# Substitutions in a nanobody designed against an ImmA/IrrE family metallo-endopeptidase

The starting design is a nanobody (VHH) that sits on the largely helical C-terminal part of an ImmA/IrrE family metallo-endopeptidase from the Terrabacteria group.

Target sequence: MREASEIELIWAENLPDGVLGATNGKQIWLSSKQFQTERRCTLTHELVHIELGHDGCQPVAVEKQVCVEAARRLITIDQLRTWLPWALSMEELAECLWVDEDTLKARLENLTAEELQELSTVLSD

Starting design: QVQLQESGGGLVQPGGSLRLSCAASGSISSMWLLGWYRQPPGKQREWVATILIGDRTAYADSVKGRFAISRDNAKNTVYLQMNDLKPEDTAVYYCNAIHAGRSSWGQGTQVTVSS

Structure prediction before any mutation:
Amino acid sequence: MREASEIELIWAENLPDGVLGATNGKQIWLSSKQFQTERRCTLTHELVHIELGHDGCQPVAVEKQVCVEAARRLITIDQLRTWLPWALSMEELAECLWVDEDTLKARLENLTAEELQELSTVLSD
Amino acid sequence: QVQLQESGGGLVQPGGSLRLSCAASGSISSMWLLGWYRQPPGKQREWVATILIGDRTAYADSVKGRFAISRDNAKNTVYLQMNDLKPEDTAVYYCNAIHAGRSSWGQGTQVTVSS
Repeated sequence: MREASEIELIWAENLPDGVLGATNGKQIWLSSKQFQTERRCTLTHELVHIELGHDGCQPVAVEKQVCVEAARRLITIDQLRTWLPWALSMEELAECLWVDEDTLKARLENLTAEELQELSTVLSD
Repeated sequence: QVQLQESGGGLVQPGGSLRLSCAASGSISSMWLLGWYRQPPGKQREWVATILIGDRTAYADSVKGRFAISRDNAKNTVYLQMNDLKPEDTAVYYCNAIHAGRSSWGQGTQVTVSS
């Protein structure tokens, strides 16, 4: 067996109320009580924590940064170009992008001026 | 498909102000992107400003700080407040809306900035 640093995924039924995921830097615990879309978003969120070297509770400002970064990974500008013209609601857009609405909201609220300009240019066709 | 009609253009001296309006034939409250574009004489149409459904706004560098886009959902109208106008702002201004796979354009309103 090669020795390698790998991230272990653990499904948990006993996480504290309101906790969908957690990490200690080497293991990710995911609540087994969440839907597939939520699992995808939670996993990405915890992976960002690991990449940033977080190994415990983080301040609110840092958690917000992690949420925004996870949302940027899950929702590229190209995906927004693809689905934004078709969706009729926040819920429908989130379904098309295969993310939860909180992740979509984080993405939209943190679009840069350059990203808005890019979306406007492409969608004017 | 929503119909858009621009108004409020005209002749103005440099440094002056104009407010453009874009009246929509239907509800704009659910539209993803509402925007203003302009076509200067002899040039291609260029982006000016966008307002996203969450009310985030963005502007072309050439108008940043001078123009402000807004909307009034009750009146189904999009506005472009243009301040400190310069001769290079002379163009036909077009309103644009994106919703449900459709892009709608108005017919344009002329803005001329000249002394």

Numbering is sequential along each chain and follows no antibody scheme. All structures and outcomes here are model predictions, and none comes from experiment.

The binder's CDR1 sets Trp32 against target Leu84, Met90 and Leu93. CDR2 lies along the target from Leu108 to Ser120, CDR3 hydrogen-bonds to the backbone of target Pro85, and framework residues Tyr37, Trp47 and Trp105 cover the target's last helix.

## 1. T50L

Binder Thr50, in CDR2, hydrogen-bonds to target Ser120. Leucine here gives a predicted loss, and the nanobody cannot be placed reliably. The missing hydroxyl, the added bulk or both may be responsible.

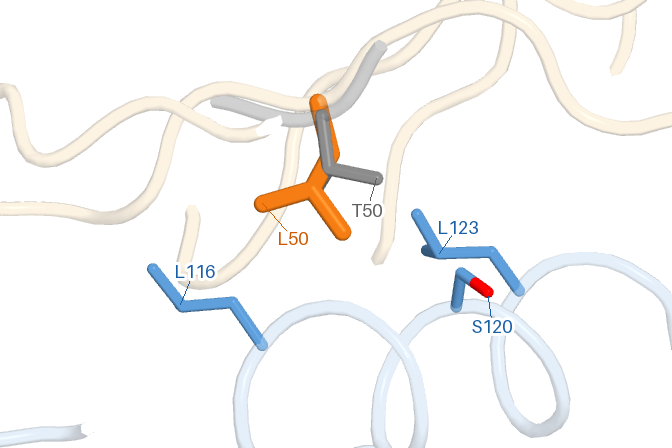
T50L, with the old side chain gray, the new one orange, and target Leu116, Ser120 and Leu123 blue. Throughout, dashed lines are the polar contacts of just the one model drawn; the text goes by what most predictions agree on, which may be fewer bonds.

## 2. I98E/S103G

In CDR3, Ile98 rests on target Pro85 and Leu123, while binder Ser103 grazes target Leu123 and Ser124. Predicted binding is essentially unchanged, and the start remains the running best. Glu98 keeps the Leu123 contact and Gly103 makes no lasting one, suggesting that neither original side chain is essential.

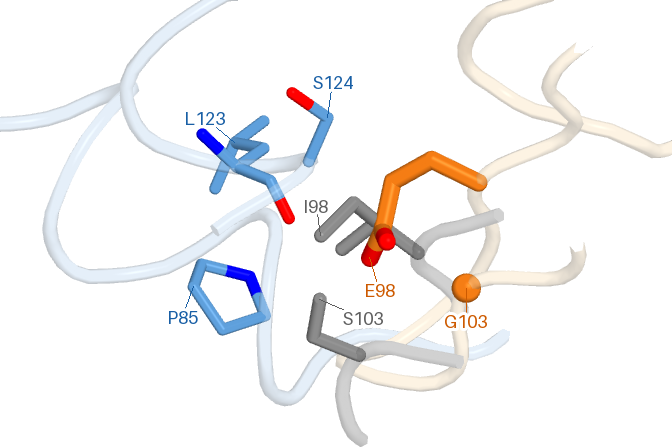
I98E/S103G beside target Pro85, Leu123 and Ser124.

## 3. R56W/G101V

Binder Arg56 hydrogen-bonds to the backbone of target Glu109 and Leu111, and binder Gly101 to that of target Pro85. The design is a poorer predicted binder, with no dependable placement. Either substitution could have disturbed these bonds.

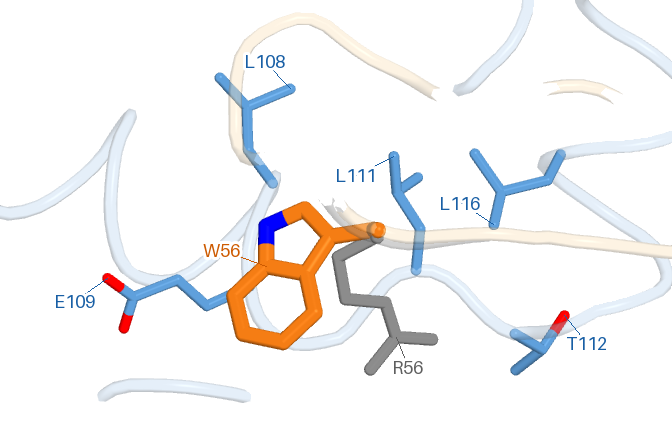
R56W overlaid on the earlier design's pose, near target Leu108, Glu109 and Leu111.

## 4. T50Y

Tyrosine replaces binder Thr50, the hydrogen-bond partner of target Ser120. A predicted loss follows, and the binding geometry becomes uncertain. Since tyrosine has a hydroxyl yet loses as leucine does, limited space is the likelier explanation.

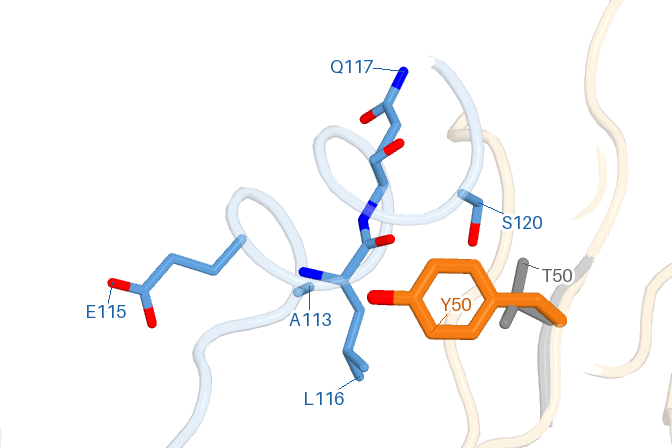
T50Y overlaid on the earlier design's pose, near target Leu116, Gln117 and Ser120.

## 5. R56W/N96S

Binder Arg56 bonds to the target backbone at Glu109 and Leu111, whereas binder Asn96 only brushes target Ser124. The prediction stays about level, and the pair is not kept. Trp56 lies against target Leu108 and Glu109, and Ser96 bonds to the backbone of target Leu123, perhaps offsetting the lost arginine bonds. This casts suspicion on G101V in design 3, although N96S confounds the comparison.

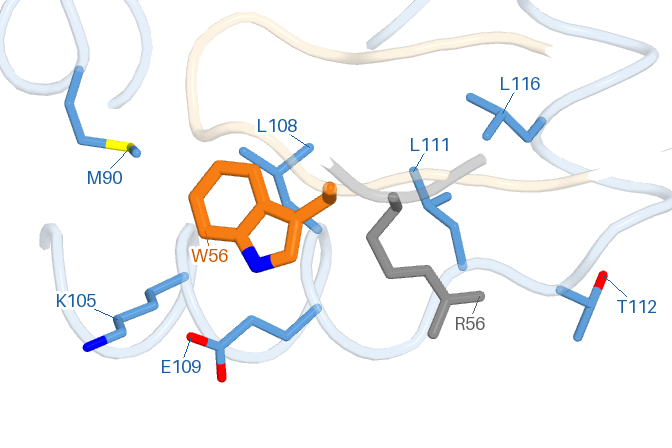
R56W among target Met90, Leu108, Glu109 and Leu111.

## 6. R56Y

Binder Arg56, with its bonds to target Glu109 and Leu111, becomes tyrosine. This is a poorer predicted binder, and no clear pose emerges. Arginine's hydrogen bonds probably matter when nothing compensates for them.

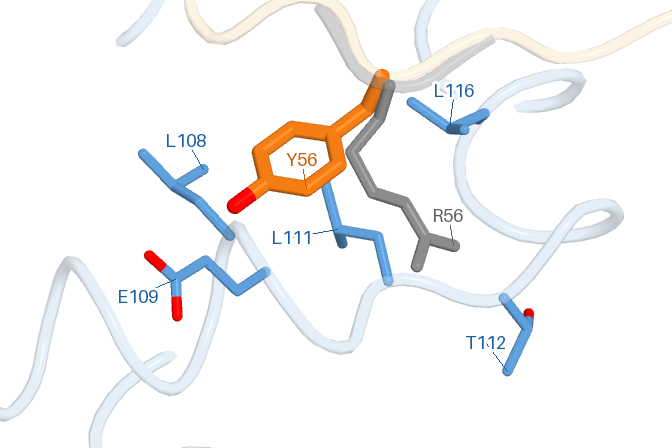
R56Y overlaid on the earlier design's pose, near target Glu109 and Leu111.

## 7. L33V/I98N

Binder Leu33 touches target Leu119 and Leu123, and binder Ile98 touches target Pro85 and Leu123. Changing both brings a predicted loss and leaves the pose unresolved. Thinning the nonpolar cover on Leu123 from two sides is a plausible cause.

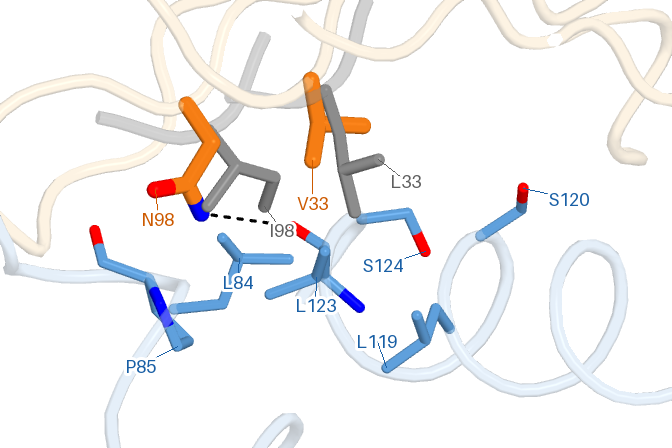
L33V/I98N around target Pro85, Leu119 and Leu123.

## 8. W32F/S103F

Binder Trp32 sits against target Met90 and Leu93 and bonds to the target backbone at Leu84 and Ala87; binder Ser103 skims the last helix. The predicted effect is neutral, and neither substitution is retained. Phe32 loses the hydrogen bonds but keeps the packing and adds target Leu108, while Phe103 meets target Leu123. Added nonpolar contact may balance the missing bonds.

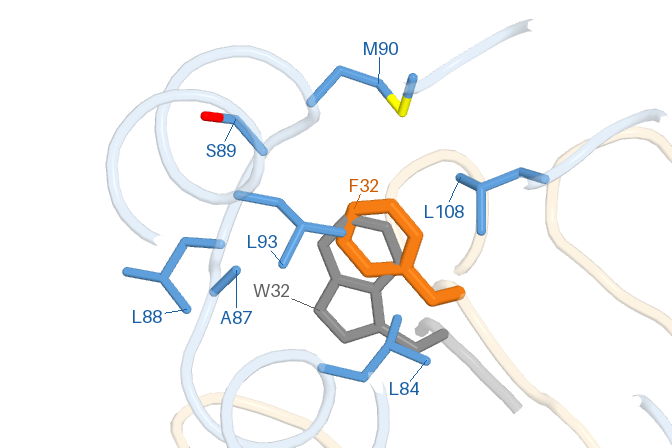
W32F among target Leu84, Ala87, Met90, Leu93 and Leu108.

## 9. A100R

Ala100 in CDR3 shares a backbone hydrogen bond with target Pro85. Arginine yields a predicted gain, and this design becomes the running best. Arg100 trades that bond for contact with target Leu88, while binder Tyr37 and Trp105 gain hydrogen bonds to target Ser124. The long side chain probably covers a leucine that alanine cannot reach, and the nanobody may settle differently.

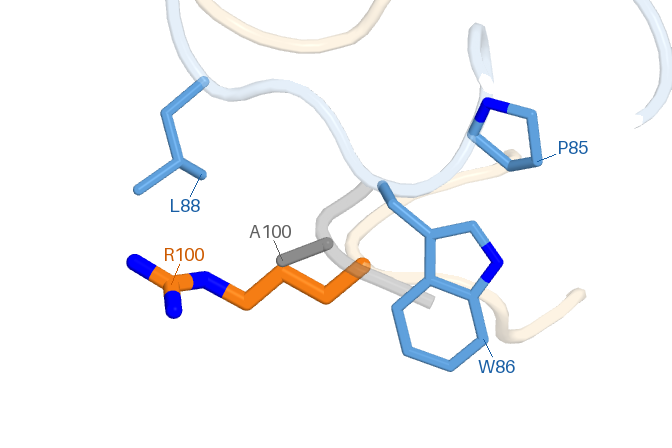
A100R beside target Pro85, Trp86 and Leu88.

## 10. L52F/T57V

In CDR2, Leu52 contacts target Leu108 and Leu116, and binder Thr57 scarcely reaches the latter. The result is a predicted loss against the running best. Phe52 exchanges target Leu108 for Leu119, which binder Leu33 stops touching, and Val57 stays peripheral. The ring may fit poorly among these leucines, though its effect is not isolated.

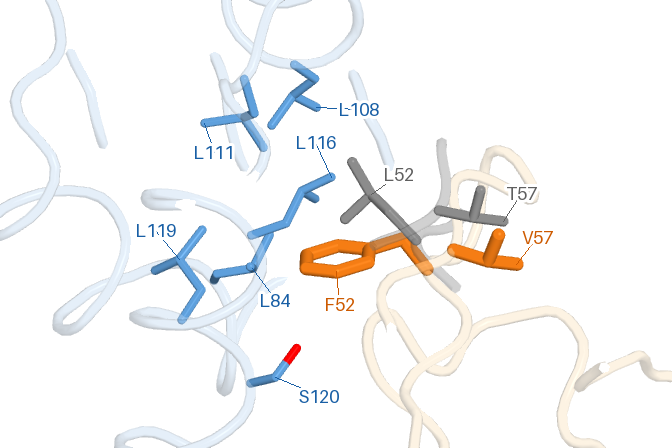
L52F/T57V near target Leu108, Leu116 and Leu119.

## 11. I98Y

In the running best, binder Ile98 lies on target Leu123 and Ser124. Tyrosine makes no appreciable predicted difference, so the running best stands. The ring spans target Leu84, Pro85 and Leu123, but binder Arg56 loses its packing against target Glu109, possibly cancelling any benefit.

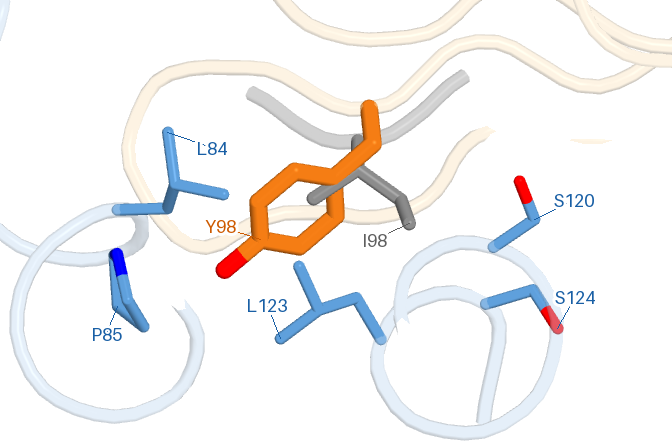
I98Y with target Leu84, Pro85 and Leu123.

## 12. I98M

Methionine replaces binder Ile98 next to target Leu123 and Ser124. The design is a poorer predicted binder. Met98 reaches target Pro85, Val122 and Leu123, while binder Tyr37 loses its bond to target Ser124 and binder Trp47 leaves target Thr121. These framework losses may explain what the local contacts do not.

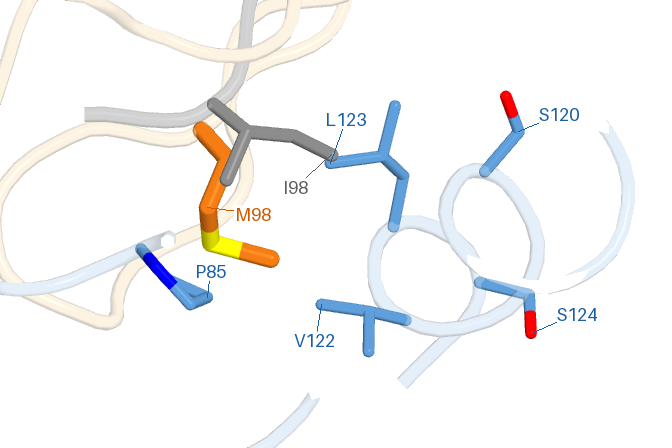
I98M with target Pro85, Val122 and Leu123.

## 13. G54V/T57I

Binder Gly54 has no persistent partner, and binder Thr57 only grazes target Leu116. Together the substitutions give a predicted gain, and both are carried forward. Val54 settles against target Leu108 and Glu109, while Ile57 remains marginal. Valine probably covers unused nonpolar surface, but neither substitution is tested alone.

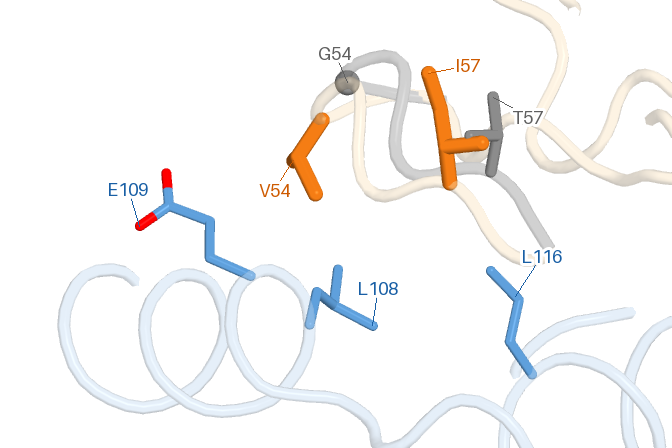
G54V/T57I near target Leu108, Glu109 and Leu116.

## 14. A58I/G101N

Binder Ala58 fits against target Ala113 and Leu116, and binder Gly101 bonds to the backbone of target Pro85. The predicted loss is large, with no credible pose. Isoleucine may crowd the helix where a methyl group suffices, although Asn101 could contribute.

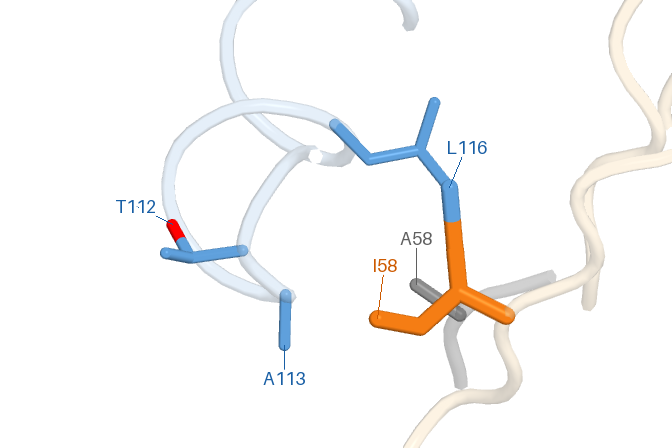
A58I facing target Thr112, Ala113 and Leu116.

## 15. L33Y/A58G

Binder Leu33 now touches target Leu123, while binder Ala58 meets target Ala113 and Leu116. This pair makes a poorer predicted binder. Tyr33 hydrogen-bonds to target Ser120, but Gly58 nearly loses contact and binder Trp32 gives up its bond to target Leu84. The new bond apparently cannot repay these losses.

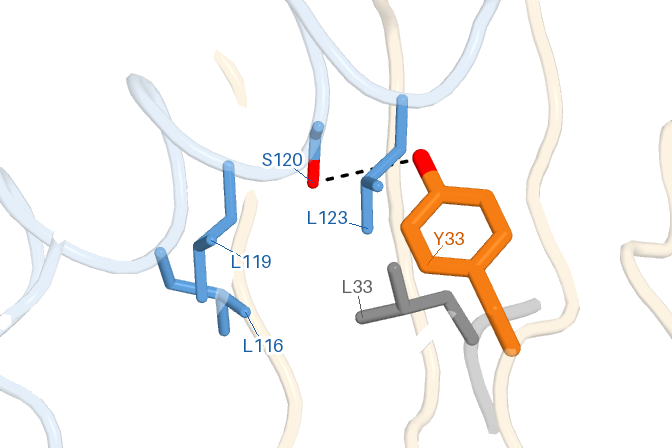
L33Y beside target Leu119, Ser120 and Leu123.

## 16. L33I/I98K

Binder Leu33 and Ile98 both contact target Leu123, and Ile98 also meets target Ser124. Predicted binding holds about steady, and the pair is dropped. Ile33 turns to target Leu84 and Pro85, and Lys98 bonds to the backbone of target Val122. Binder Trp32 and Tyr37 lose bonds to the target backbone, which may even out the exchange.

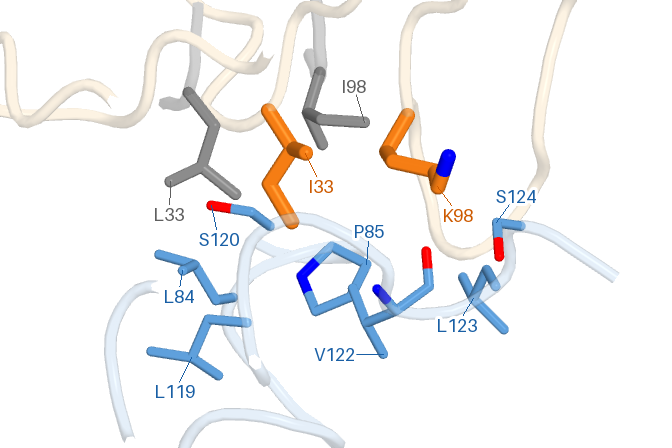
L33I/I98K among target Leu84, Pro85, Val122 and Leu123.

## 17. R56K/N96Y

Binder Arg56 bonds to the backbone of target Leu111, and binder Asn96 lightly touches target Ser124. The substitutions produce a predicted loss. Lys56 lies against target Glu109 without the backbone bond, while Tyr96 bonds to target Ser120 and binder Thr50 loses its packing there. Positive charge alone may not replace arginine, or tyrosine may intrude on Thr50.

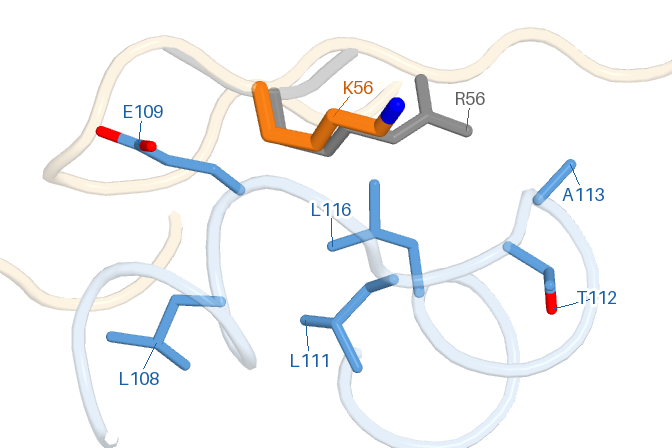
R56K near target Glu109 and Leu111.

## 18. I98Y/G101Y

Binder Ile98 rests on target Leu123 and Ser124, and binder Gly101 holds target Pro85 through its backbone. The design is a better predicted binder and becomes the running best. Tyr98 bridges target Leu84 and Leu123, Tyr101 lies on target Pro85 and Trp86, and binder Arg100 gains a bond to that tryptophan's backbone. Since I98Y alone is neutral in an earlier background, ring packing by Tyr101 probably helps, alone or with Tyr98.

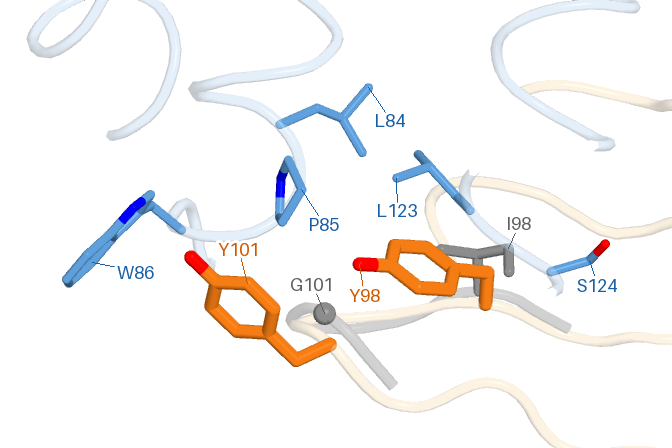
I98Y/G101Y with target Leu84, Pro85, Trp86 and Leu123.

## 19. Y101R

Binder Tyr101 covers target Pro85 and Trp86. With arginine the prediction is much the same, so tyrosine stays. Arg101 touches the same residues, although binder Trp32 and Arg100 lose bonds to the target backbone. Reach seems to matter more here than aromaticity.

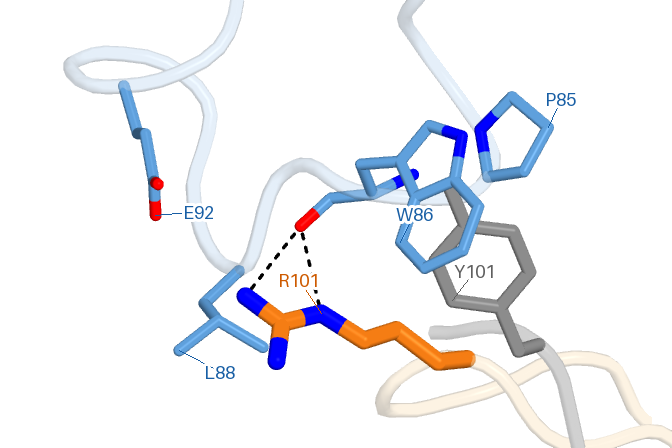
Y101R beside target Pro85, Trp86, Leu88 and Glu92.

## The final design and what the target favors

The overall best is design 18, which carries G54V/T57I/I98Y/A100R/G101Y. It is a far better predicted binder than the start, and its interface is modelled with moderate confidence.

Final design: QVQLQESGGGLVQPGGSLRLSCAASGSISSMWLLGWYRQPPGKQREWVATILIVDRIAYADSVKGRFAISRDNAKNTVYLQMNDLKPEDTAVYYCNAYHRYRSSWGQGTQVTVSS

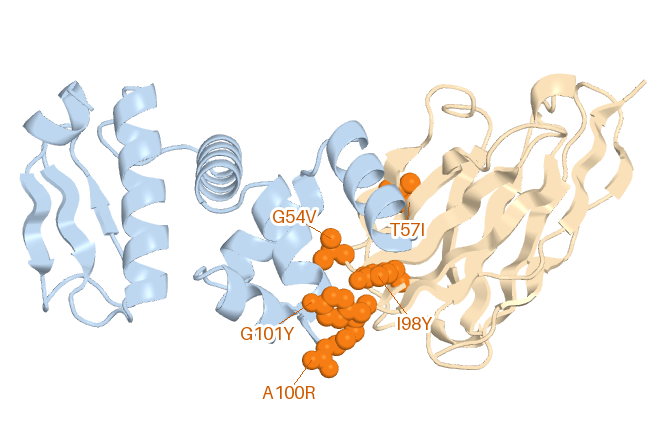
The final complex, with the target pale blue, the binder pale orange and side chains that differ from the start as orange spheres.

The predictions favor keeping the CDR2 residues along the target's last helix and the loop before it: a small side chain such as Thr50 opposite target Ser120, Arg56 for backbone hydrogen bonds and, on evidence from paired substitutions, Leu52 and Ala58. An aromatic residue suits binder position 32, between target Leu84 and Leu93. Framework Tyr37, Trp47 and Trp105 also carry the interface but are never varied.

Predicted gains come with longer side chains near uncovered nonpolar surface: Arg100 on target Leu88 and, each within a pair, Val54 on target Leu108 and Tyr101 on target Pro85 and Trp86, where arginine does about as well. Binder position 98 accepts tyrosine and, in pairs, glutamate or lysine.

The predictions disfavor bulk at binder position 50, tyrosine at 56 and methionine at 98. They also argue, less directly, against resizing Ala58, placing valine or asparagine at 101, or reducing nonpolar contact at 33 and 98 together.